Our target is translation initiation factor IF-1.

Target sequence: MAKKDGAIEVEGRVVEPLPNAMFRIELENGHKVLAHISGKMRQHYIRILPEDRVVVELSPYDLSRGRIVYRYK

Starting nanobody, numbered sequentially along the chain: QVQLVESGGGSVQAGGSLRLSCAASGSTSSIVKVGWYRQAPGKQRELVAAINIGGNTEYADFVKGRFTISRDNAKNTVYLQMNSLKPEDTAVYYCKAMSLTGGRVQKLLDYWGQGTQVTVSS

Here is the predicted structure of the unmutated complex.
């Protein structure tokens, strides 16, 4: 098993907001991820709502956790 | 494209041990997680254990320390050591790999093996 050059970035769908500024994200294969919004997106006041499509950067040490780095329009 | 082949199943008396192997081939460098699942007749397939690319493991509650998942990256193989087996562990055991695919923004795809039968008699 090896990581691709660069971060692990995958598409997902926002299911719901959670406490402590976290979000539950579902990936296309049904895998669930707990993610926070990136500092850059927070800085630009990007709102994350249920059913939004996002790109999540995953931790290779815990694939159930990640960071939302992009929201599709 | 990932192919998975399970082996190591068979029949054993209660209290015994078995070691299952899941050998991966194809695009094995894209695999980020491998899990063992089981399915008994008339039941839904359920997670037993999984190991991710970072080395973290997870186990279903019913395992209760009896099973251990491990990997040998040189052989592209993931193992499930099953100790203290009980008749309720009787099932077909399947290996599943989660693999990355795509270009700049990736997707996770699931690949399944054919299964290996484990039978535990009292």
């Amino acid at each position: 098993m090896a990581k691709k050059d660069g971060a692990i970035e995958v598409e997902g769908r926002v299911v719901e907001p959670l406490p402590n500024a976290m979000f539950r994200i579902e990936l296309e294969n049904g895998h669930k991820v707990l993610a926070h919004i990136s500092g850059k997106m927070r800085q630009h006041y990007i709102r994350i709502l249920p059913e939004d499509r996002v790109v999540v950067e995953l931790s290779p040490y815990d694939l159930s956790r990640g960071r939302i780095v992009y929201r599709y329009k | 494209q990932v192919q998975l082949v399970e082996s190591g199943g068979g029949s054993v008396q209660a209290g015994g041990s078995l070691r299952l192997s899941c050998a991966a081939s194809g695009s094995t460098s894209s695999i980020v997680k491998v899990g063992w699942y089981r399915q008994a007749p008339g039941k839904q397939r359920e997670l037993v254990a999984a190991i991710n690319i970072g080395g973290n493991t997870e186990y279903a509650d019913f395992v209760k320390g009896r099973f251990t998942i491990s990997r040998d990256n040189a052989k592209n193989t993931v193992y499930l050591q099953m100790n203290s087996l009980k008749p309720e562990d009787t099932a077909v055991y399947y290996c599943k790999a989660m693999s990355l695919t795509g270009g700049r923004v990736q997707k996770l795809l699931d690949y399944w093996g054919q299964g290996t039968q484990v039978t535990v008699s009292s």

Every structure and outcome here is a computed prediction, with no measured affinity behind it.

## Round 1

We swap Val32 to Ala, Gly54 to Ala and Asp110 to Gln, and predicted binding is far weaker. In our template, the best design so far, these residues respectively touch the target's Leu63, pair backbones with its Pro60 and hydrogen-bond to its Asn29. The variant has no reliable pose, so we cannot assign blame.

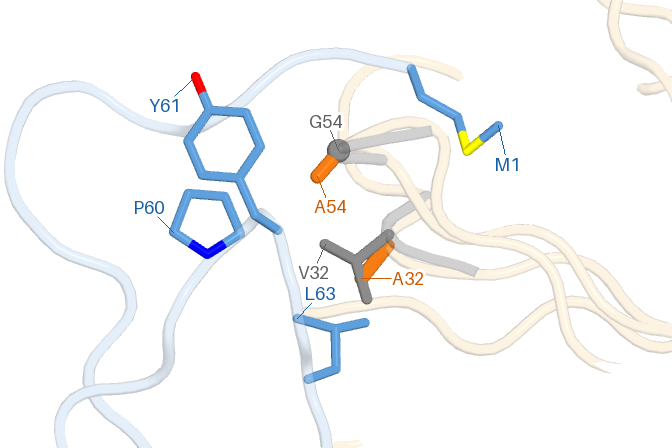
Val32 to Ala and Gly54 to Ala, overlaid on the template's pose near target Pro60 and Leu63, with old side chains gray, new ones orange and target residues blue. The close-ups each come from a single predicted structure, whose polar contacts are dashed; only those that persist from model to model count as bonds in the text.

## Round 2

Next come Asn52 to Arg, Gly54 to Asn and Leu108 to Phe. Modelled binding: greatly reduced. The original residues meet the target's Leu63, Pro60 and Leu27. Every replacement is larger, so crowding is plausible, but no dependable pose emerges.

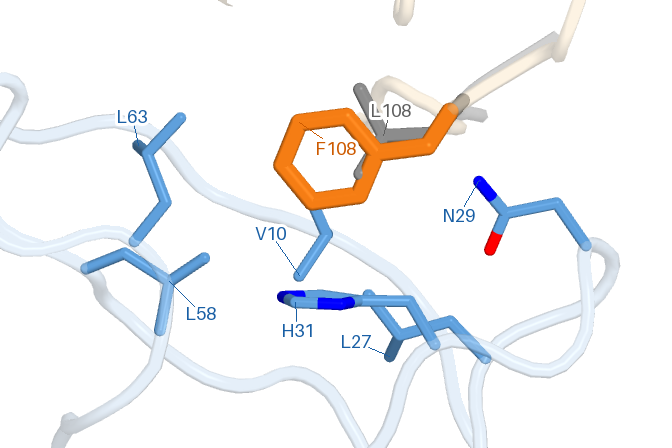
Leu108 to Phe, with target Leu27, Asn29 and His31.

## Round 3

Ser29 to Thr, Ile53 to Phe and Asp110 to Glu leave the predicted hold much looser. In the template, Ser29 grazes target Ala2, while Ile53 rests against Ala2, Lys3 and Pro60. Glu110 keeps the charge but adds length, which might misplace the bond to target Asn29. The new placement is uncertain.

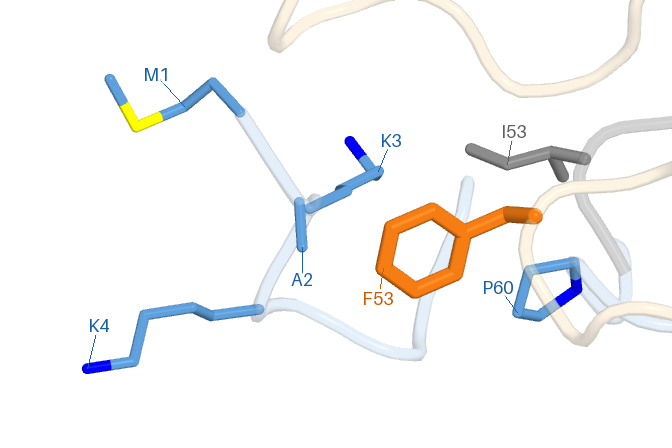
Ile53 to Phe, with target Ala2, Lys3 and Pro60.

## Round 4

Following Ser29 to Arg, Gly102 to Phe and Leu108 to His, we expect far weaker binding. Gly102 has no lasting contact to lose, but histidine puts a polar ring where leucine meets the target's Leu27. Without a trustworthy pose, that is only a suspect.

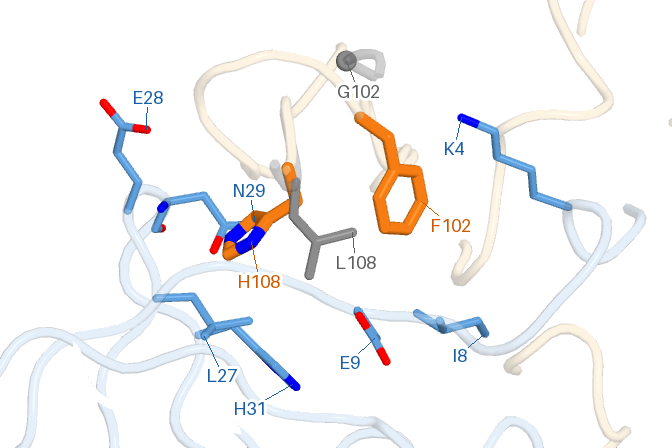
Gly102 to Phe and Leu108 to His, overlaid on the template's pose near target Ile8 and Leu27.

## Round 5

Now Lys33 to Leu, Asn52 to Lys and Leu108 to Ala. Predicted binding: greatly improved. Positions 33 in CDR1 and 52 in CDR2 still lie against target Leu63, and leucine seems a natural partner for that hydrophobic side chain. In CDR3, Ala108 touches target Asn29 as well as Leu27, perhaps because a small residue lets the loop settle closer.

The binder's Arg104 gains a salt bridge to target Glu9 and its Val32 reaches Lys4, while its Lys107 loses a bridge to Glu28. The swaps share the credit, and all enter the template.

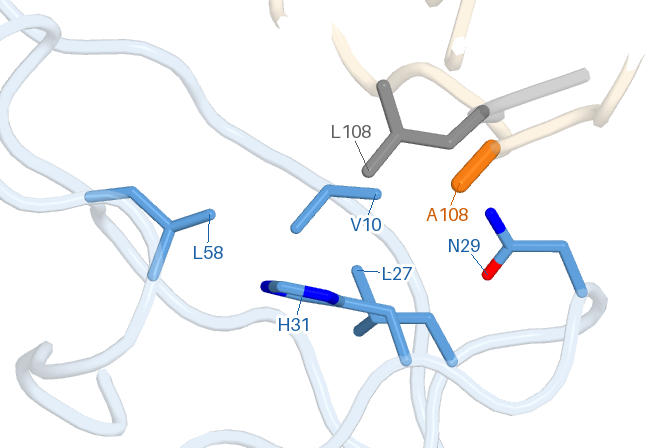
Leu108 to Ala, with target Leu27, Asn29 and His31.

## Round 6

Leu33 to Gln, Gly54 to Val and Ala108 to Leu loosen the modelled hold sharply. Gln33 still meets target Leu63, but is more polar. Val54 trades the backbone bond to target Pro60 for packing against Pro60 and Tyr61. Leu108 adds a backbone hydrogen bond to target Asn29, and the bridge to Glu28 returns, but the Glu9 bridge and Lys4 contact go. New bonds need not mean a better design.

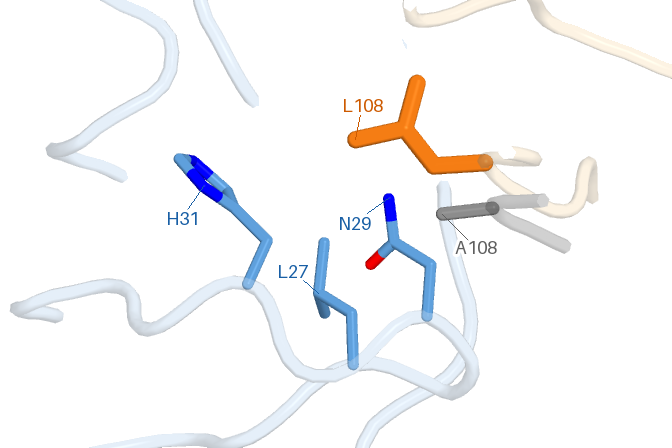
Ala108 to Leu, with target Leu27, Asn29 and His31.

## Round 7

After Leu33 to Asn, Lys52 to Tyr and Ala108 to Leu, the nanobody is predicted to bind much less tightly. Tyr52 adds contact with target Tyr61, but Asn33 only brushes Leu63, Leu108 only skims Leu27 and Asn29, and CDR1 loses contacts with Met1 and Lys4. As in round 6, a polar 33 accompanies a larger 108, and either could be costly.

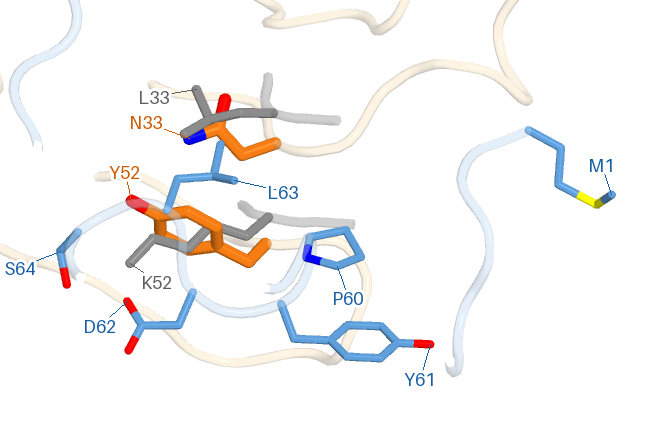
Lys52 to Tyr and Leu33 to Asn, with target Tyr61 and Leu63.

## Round 8

We try Ser29 to Ile, Lys52 to Arg and Gly54 to Arg. Computed binding: reduced. Ile29 settles against target Ala2, and Arg54 replaces its backbone bond with a salt bridge to Asp5 and packing on Pro60 and Tyr61. However, the binder's Arg52 and Leu33 both ease away from target Leu63, which may outweigh those gains.

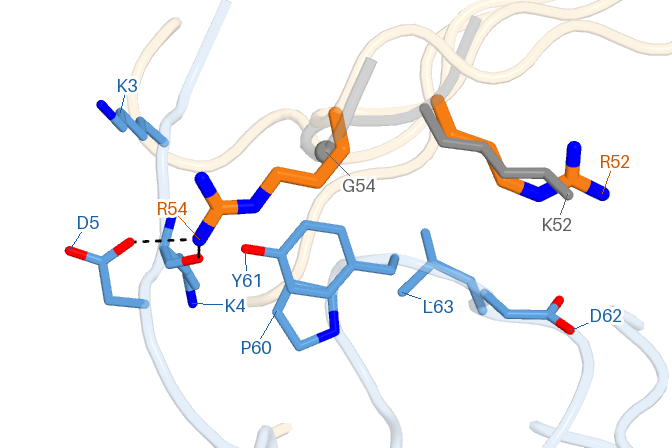
Gly54 to Arg and Lys52 to Arg, with target Asp5, Pro60, Tyr61 and Leu63.

## Round 9

Gly54 to Val, Gly102 to Pro and Gln106 to Arg leave the predicted hold tighter. Val54 exchanges its backbone bond for nonpolar contact with the rings of target Pro60 and Tyr61. Pro102 makes no stable contact, though it may stiffen CDR3. Arg106 keeps the backbone pairing with target Glu9 and Glu11, and its charge could suit those acids.

Ala108 gains a backbone bond to target Asn29, while some packing on Lys3, Lys4 and Leu63 fades. All three swaps join the template. Val54 also appeared in round 6, so its company evidently matters.

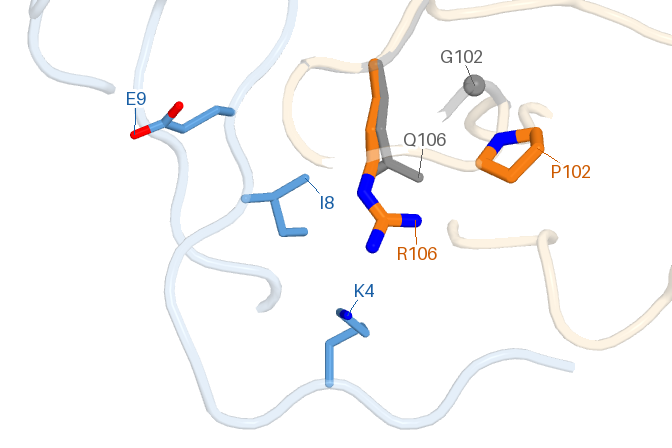
Gln106 to Arg and Gly102 to Pro, with target Ile8 and Glu9.

## Round 10

With Ser30 to Met, Leu100 to Pro and Arg104 to Gln, expected binding falls steeply, and no credible pose remains. Ser30 has no regular partner, but Leu100 covers target Ile8 and Arg104 bridges to Glu9. Proline could distort the loop, and glutamine lacks the charge for that bridge.

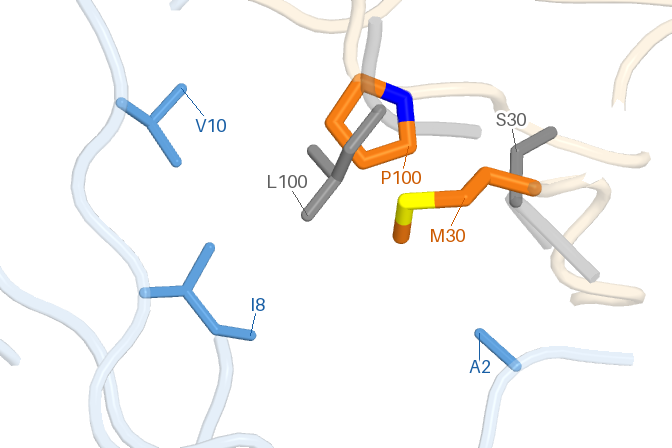
Leu100 to Pro and Ser30 to Met, overlaid on the template's pose near target Ala2, Ile8 and Val10.

## Round 11

Here we have Leu33 to Tyr, Val54 to Lys and Leu109 to Ile. Predicted binding: reduced. Position 54 still meets target Pro60 and Tyr61, while 33 and 109 still just graze Leu63 and Asn29. The contacts don't explain the loss.

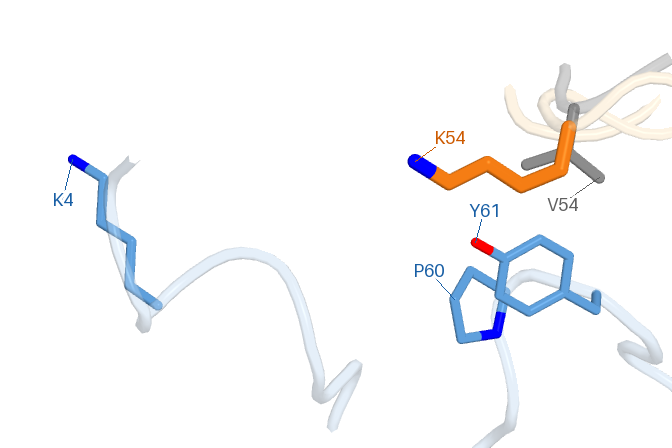
Val54 to Lys, with target Lys4, Pro60 and Tyr61.

## Round 12

Ser29 to Leu, Lys52 to Ile and Val54 to Ala leave the modelled hold about as it was. Ile52 keeps lysine's contacts with target Tyr61 and Leu63, suggesting that hydrocarbon matters more here than charge. Leu29 gains a backbone bond to target Ala2. Ala54 lets go of target Pro60, which the binder's Ile53 picks up, and Leu100 leaves target Ile8. Gains and losses may cancel, and the template stays.

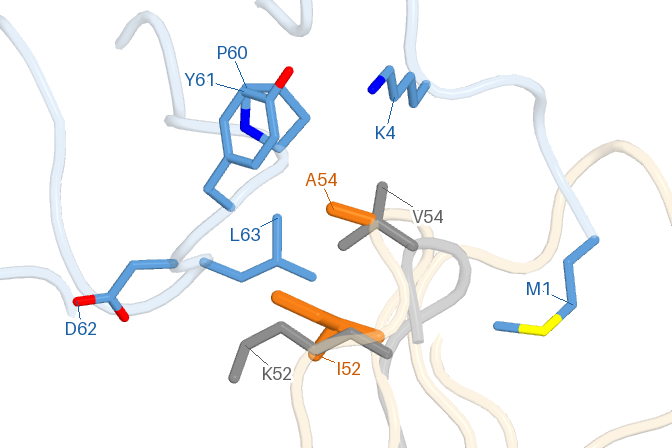
Lys52 to Ile and Val54 to Ala, with target Pro60, Tyr61 and Leu63.

## Round 13

Following Lys52 to Val, Leu109 to Ile and Asp110 to Asn, the nanobody is expected to bind about as tightly as the template. The shorter Val52 keeps target Leu63 but loses Tyr61, and Ile109 still grazes Asn29. Asn110 bonds to that same asparagine and adds a bond to its backbone, so a negative charge seems dispensable. The binder's Asn56 and Ala108 lose hydrogen bonds, and we keep the template.

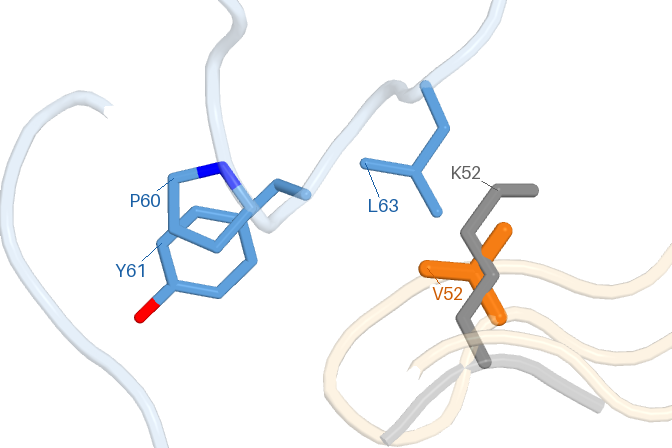
Lys52 to Val, with target Pro60, Tyr61 and Leu63.

## Round 14

Consider Asn56 to Asp, Val105 to Trp and Arg106 to Val. Computed binding: greatly reduced, with no convincing pose. In the template, Asn56 bonds to the backbone of target Tyr61, Val105 fits against Glu11 and Val55, and Arg106 pairs with the strand carrying Glu9 and Glu11. Tryptophan may be too bulky beside that pairing, though nothing isolates it.

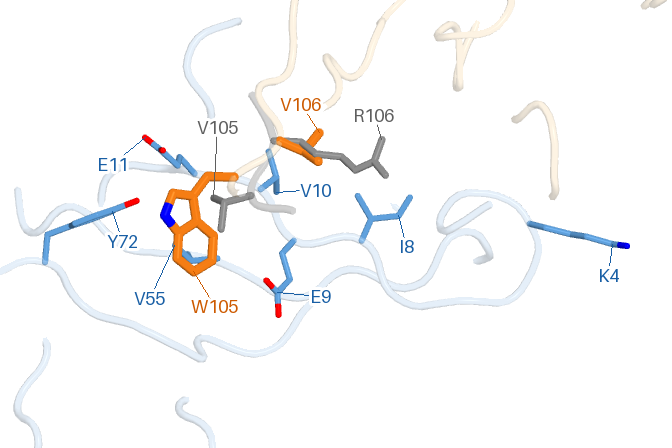
Arg106 to Val and Val105 to Trp, with target Glu9, Glu11 and Val55.

## Round 15

Thr28 to Ile, Ser30 to Gly and Ile53 to Val tighten the predicted hold. Thr28 and Ile53 give up their contact with target Met1, and none of the new residues touches the target consistently. The binder's Leu100 now reaches target Val10 as well as Ile8, so the benefit may be indirect. We carry all three swaps forward.

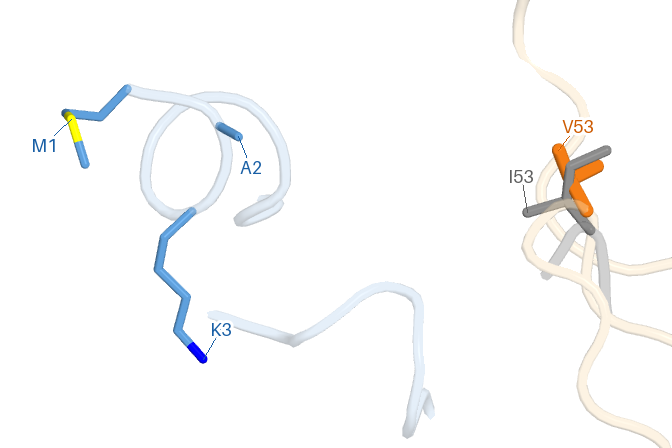
Ile53 to Val, with target Met1, Ala2 and Lys3.

## Round 16

After Lys52 to His, Arg106 to Phe and Asp110 to Tyr, we expect much weaker binding. Rings replace charged residues that meet the target at Tyr61 and Leu63, at Glu9 and Glu11, and at Asn29. They may fit poorly, but the pose is too uncertain to say where.

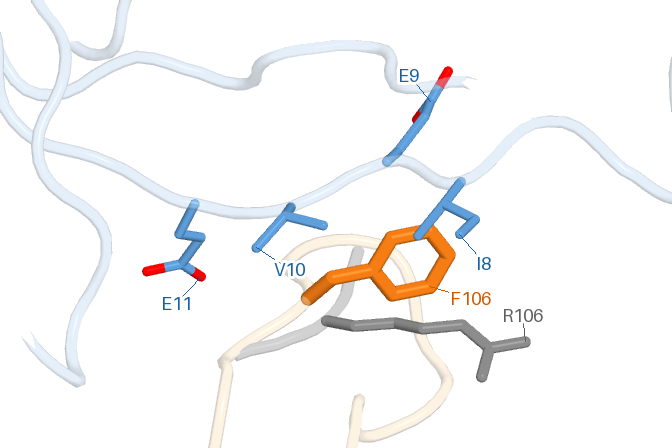
Arg106 to Phe, overlaid on the template's pose near target Glu9 and Glu11.

## Round 17

We swap Val32 to Leu, Asn56 to Ser and Arg106 to Ser. Predicted binding: essentially unchanged. Leu32 adds target Ile8 to its Leu63 contact, while Ser56 loses the bond to Tyr61. Ser106 preserves the pairing with target Glu9 and Glu11, as glutamine and arginine did, which makes sense for bonds between backbones. The template stays.

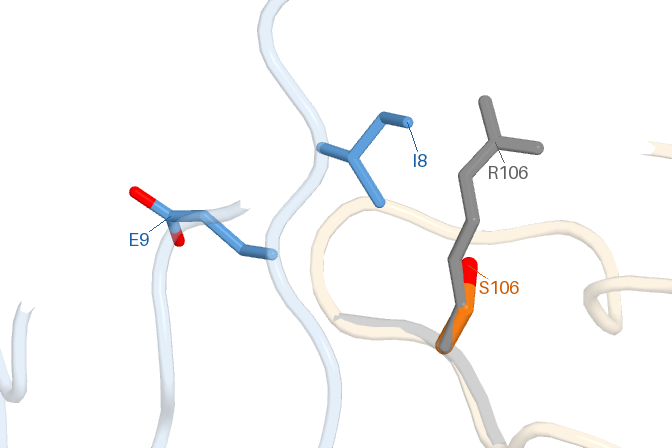
Arg106 to Ser, with target Ile8 and Glu9.

## What this target wants

The best design comes from round 15, combining the swaps of rounds 5, 9 and 15. It has a confidently modelled interface and is predicted to bind far better than the start.

Its sequence: QVQLVESGGGSVQAGGSLRLSCAASGSISGIVLVGWYRQAPGKQRELVAAIKVVGNTEYADFVKGRFTISRDNAKNTVYLQMNSLKPEDTAVYYCKAMSLTPGRVRKALDYWGQGTQVTVSS

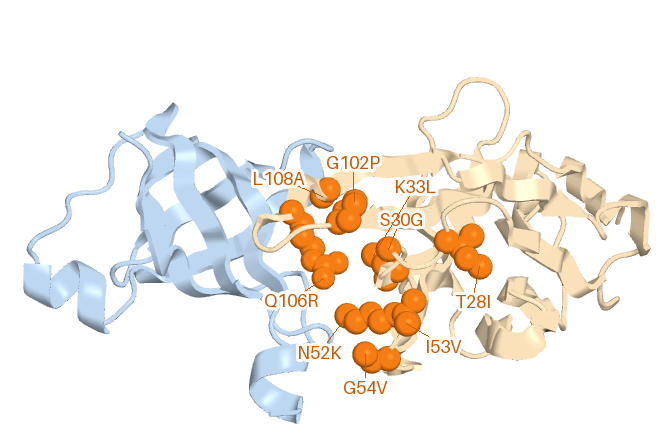
The final complex, with the target pale blue, the binder pale orange and side chains that differ from the start as orange spheres.

The predictions favor a CDR3 that pairs its backbone at 106 with the target's Glu9 and Glu11, using arginine, glutamine or serine. Around it, they favor a positive Arg104 for target Glu9 and nonpolar packing: Leu100 on Ile8 and Val10, Val105 on Val55, and Met98 on His31. Near target Leu27 and Asn29, they prefer a small alanine at 108 and a short hydrogen-bonding residue, aspartate or asparagine, at 110.

The target's Pro60, Tyr61 and Leu63 form the other patch. There the predictions favor aliphatic residues at binder positions 32 and 33, lysine, isoleucine or valine at 52, and a compact valine or alanine at 54. Contact with the target's N-terminus appears expendable.

They lean against polar residues at 33, long positive ones at 54, proline at 100, rings at 52, 105 or 106, and extra bulk at 108 or 110. Because the swaps always come in groups, each of these preferences remains an inference.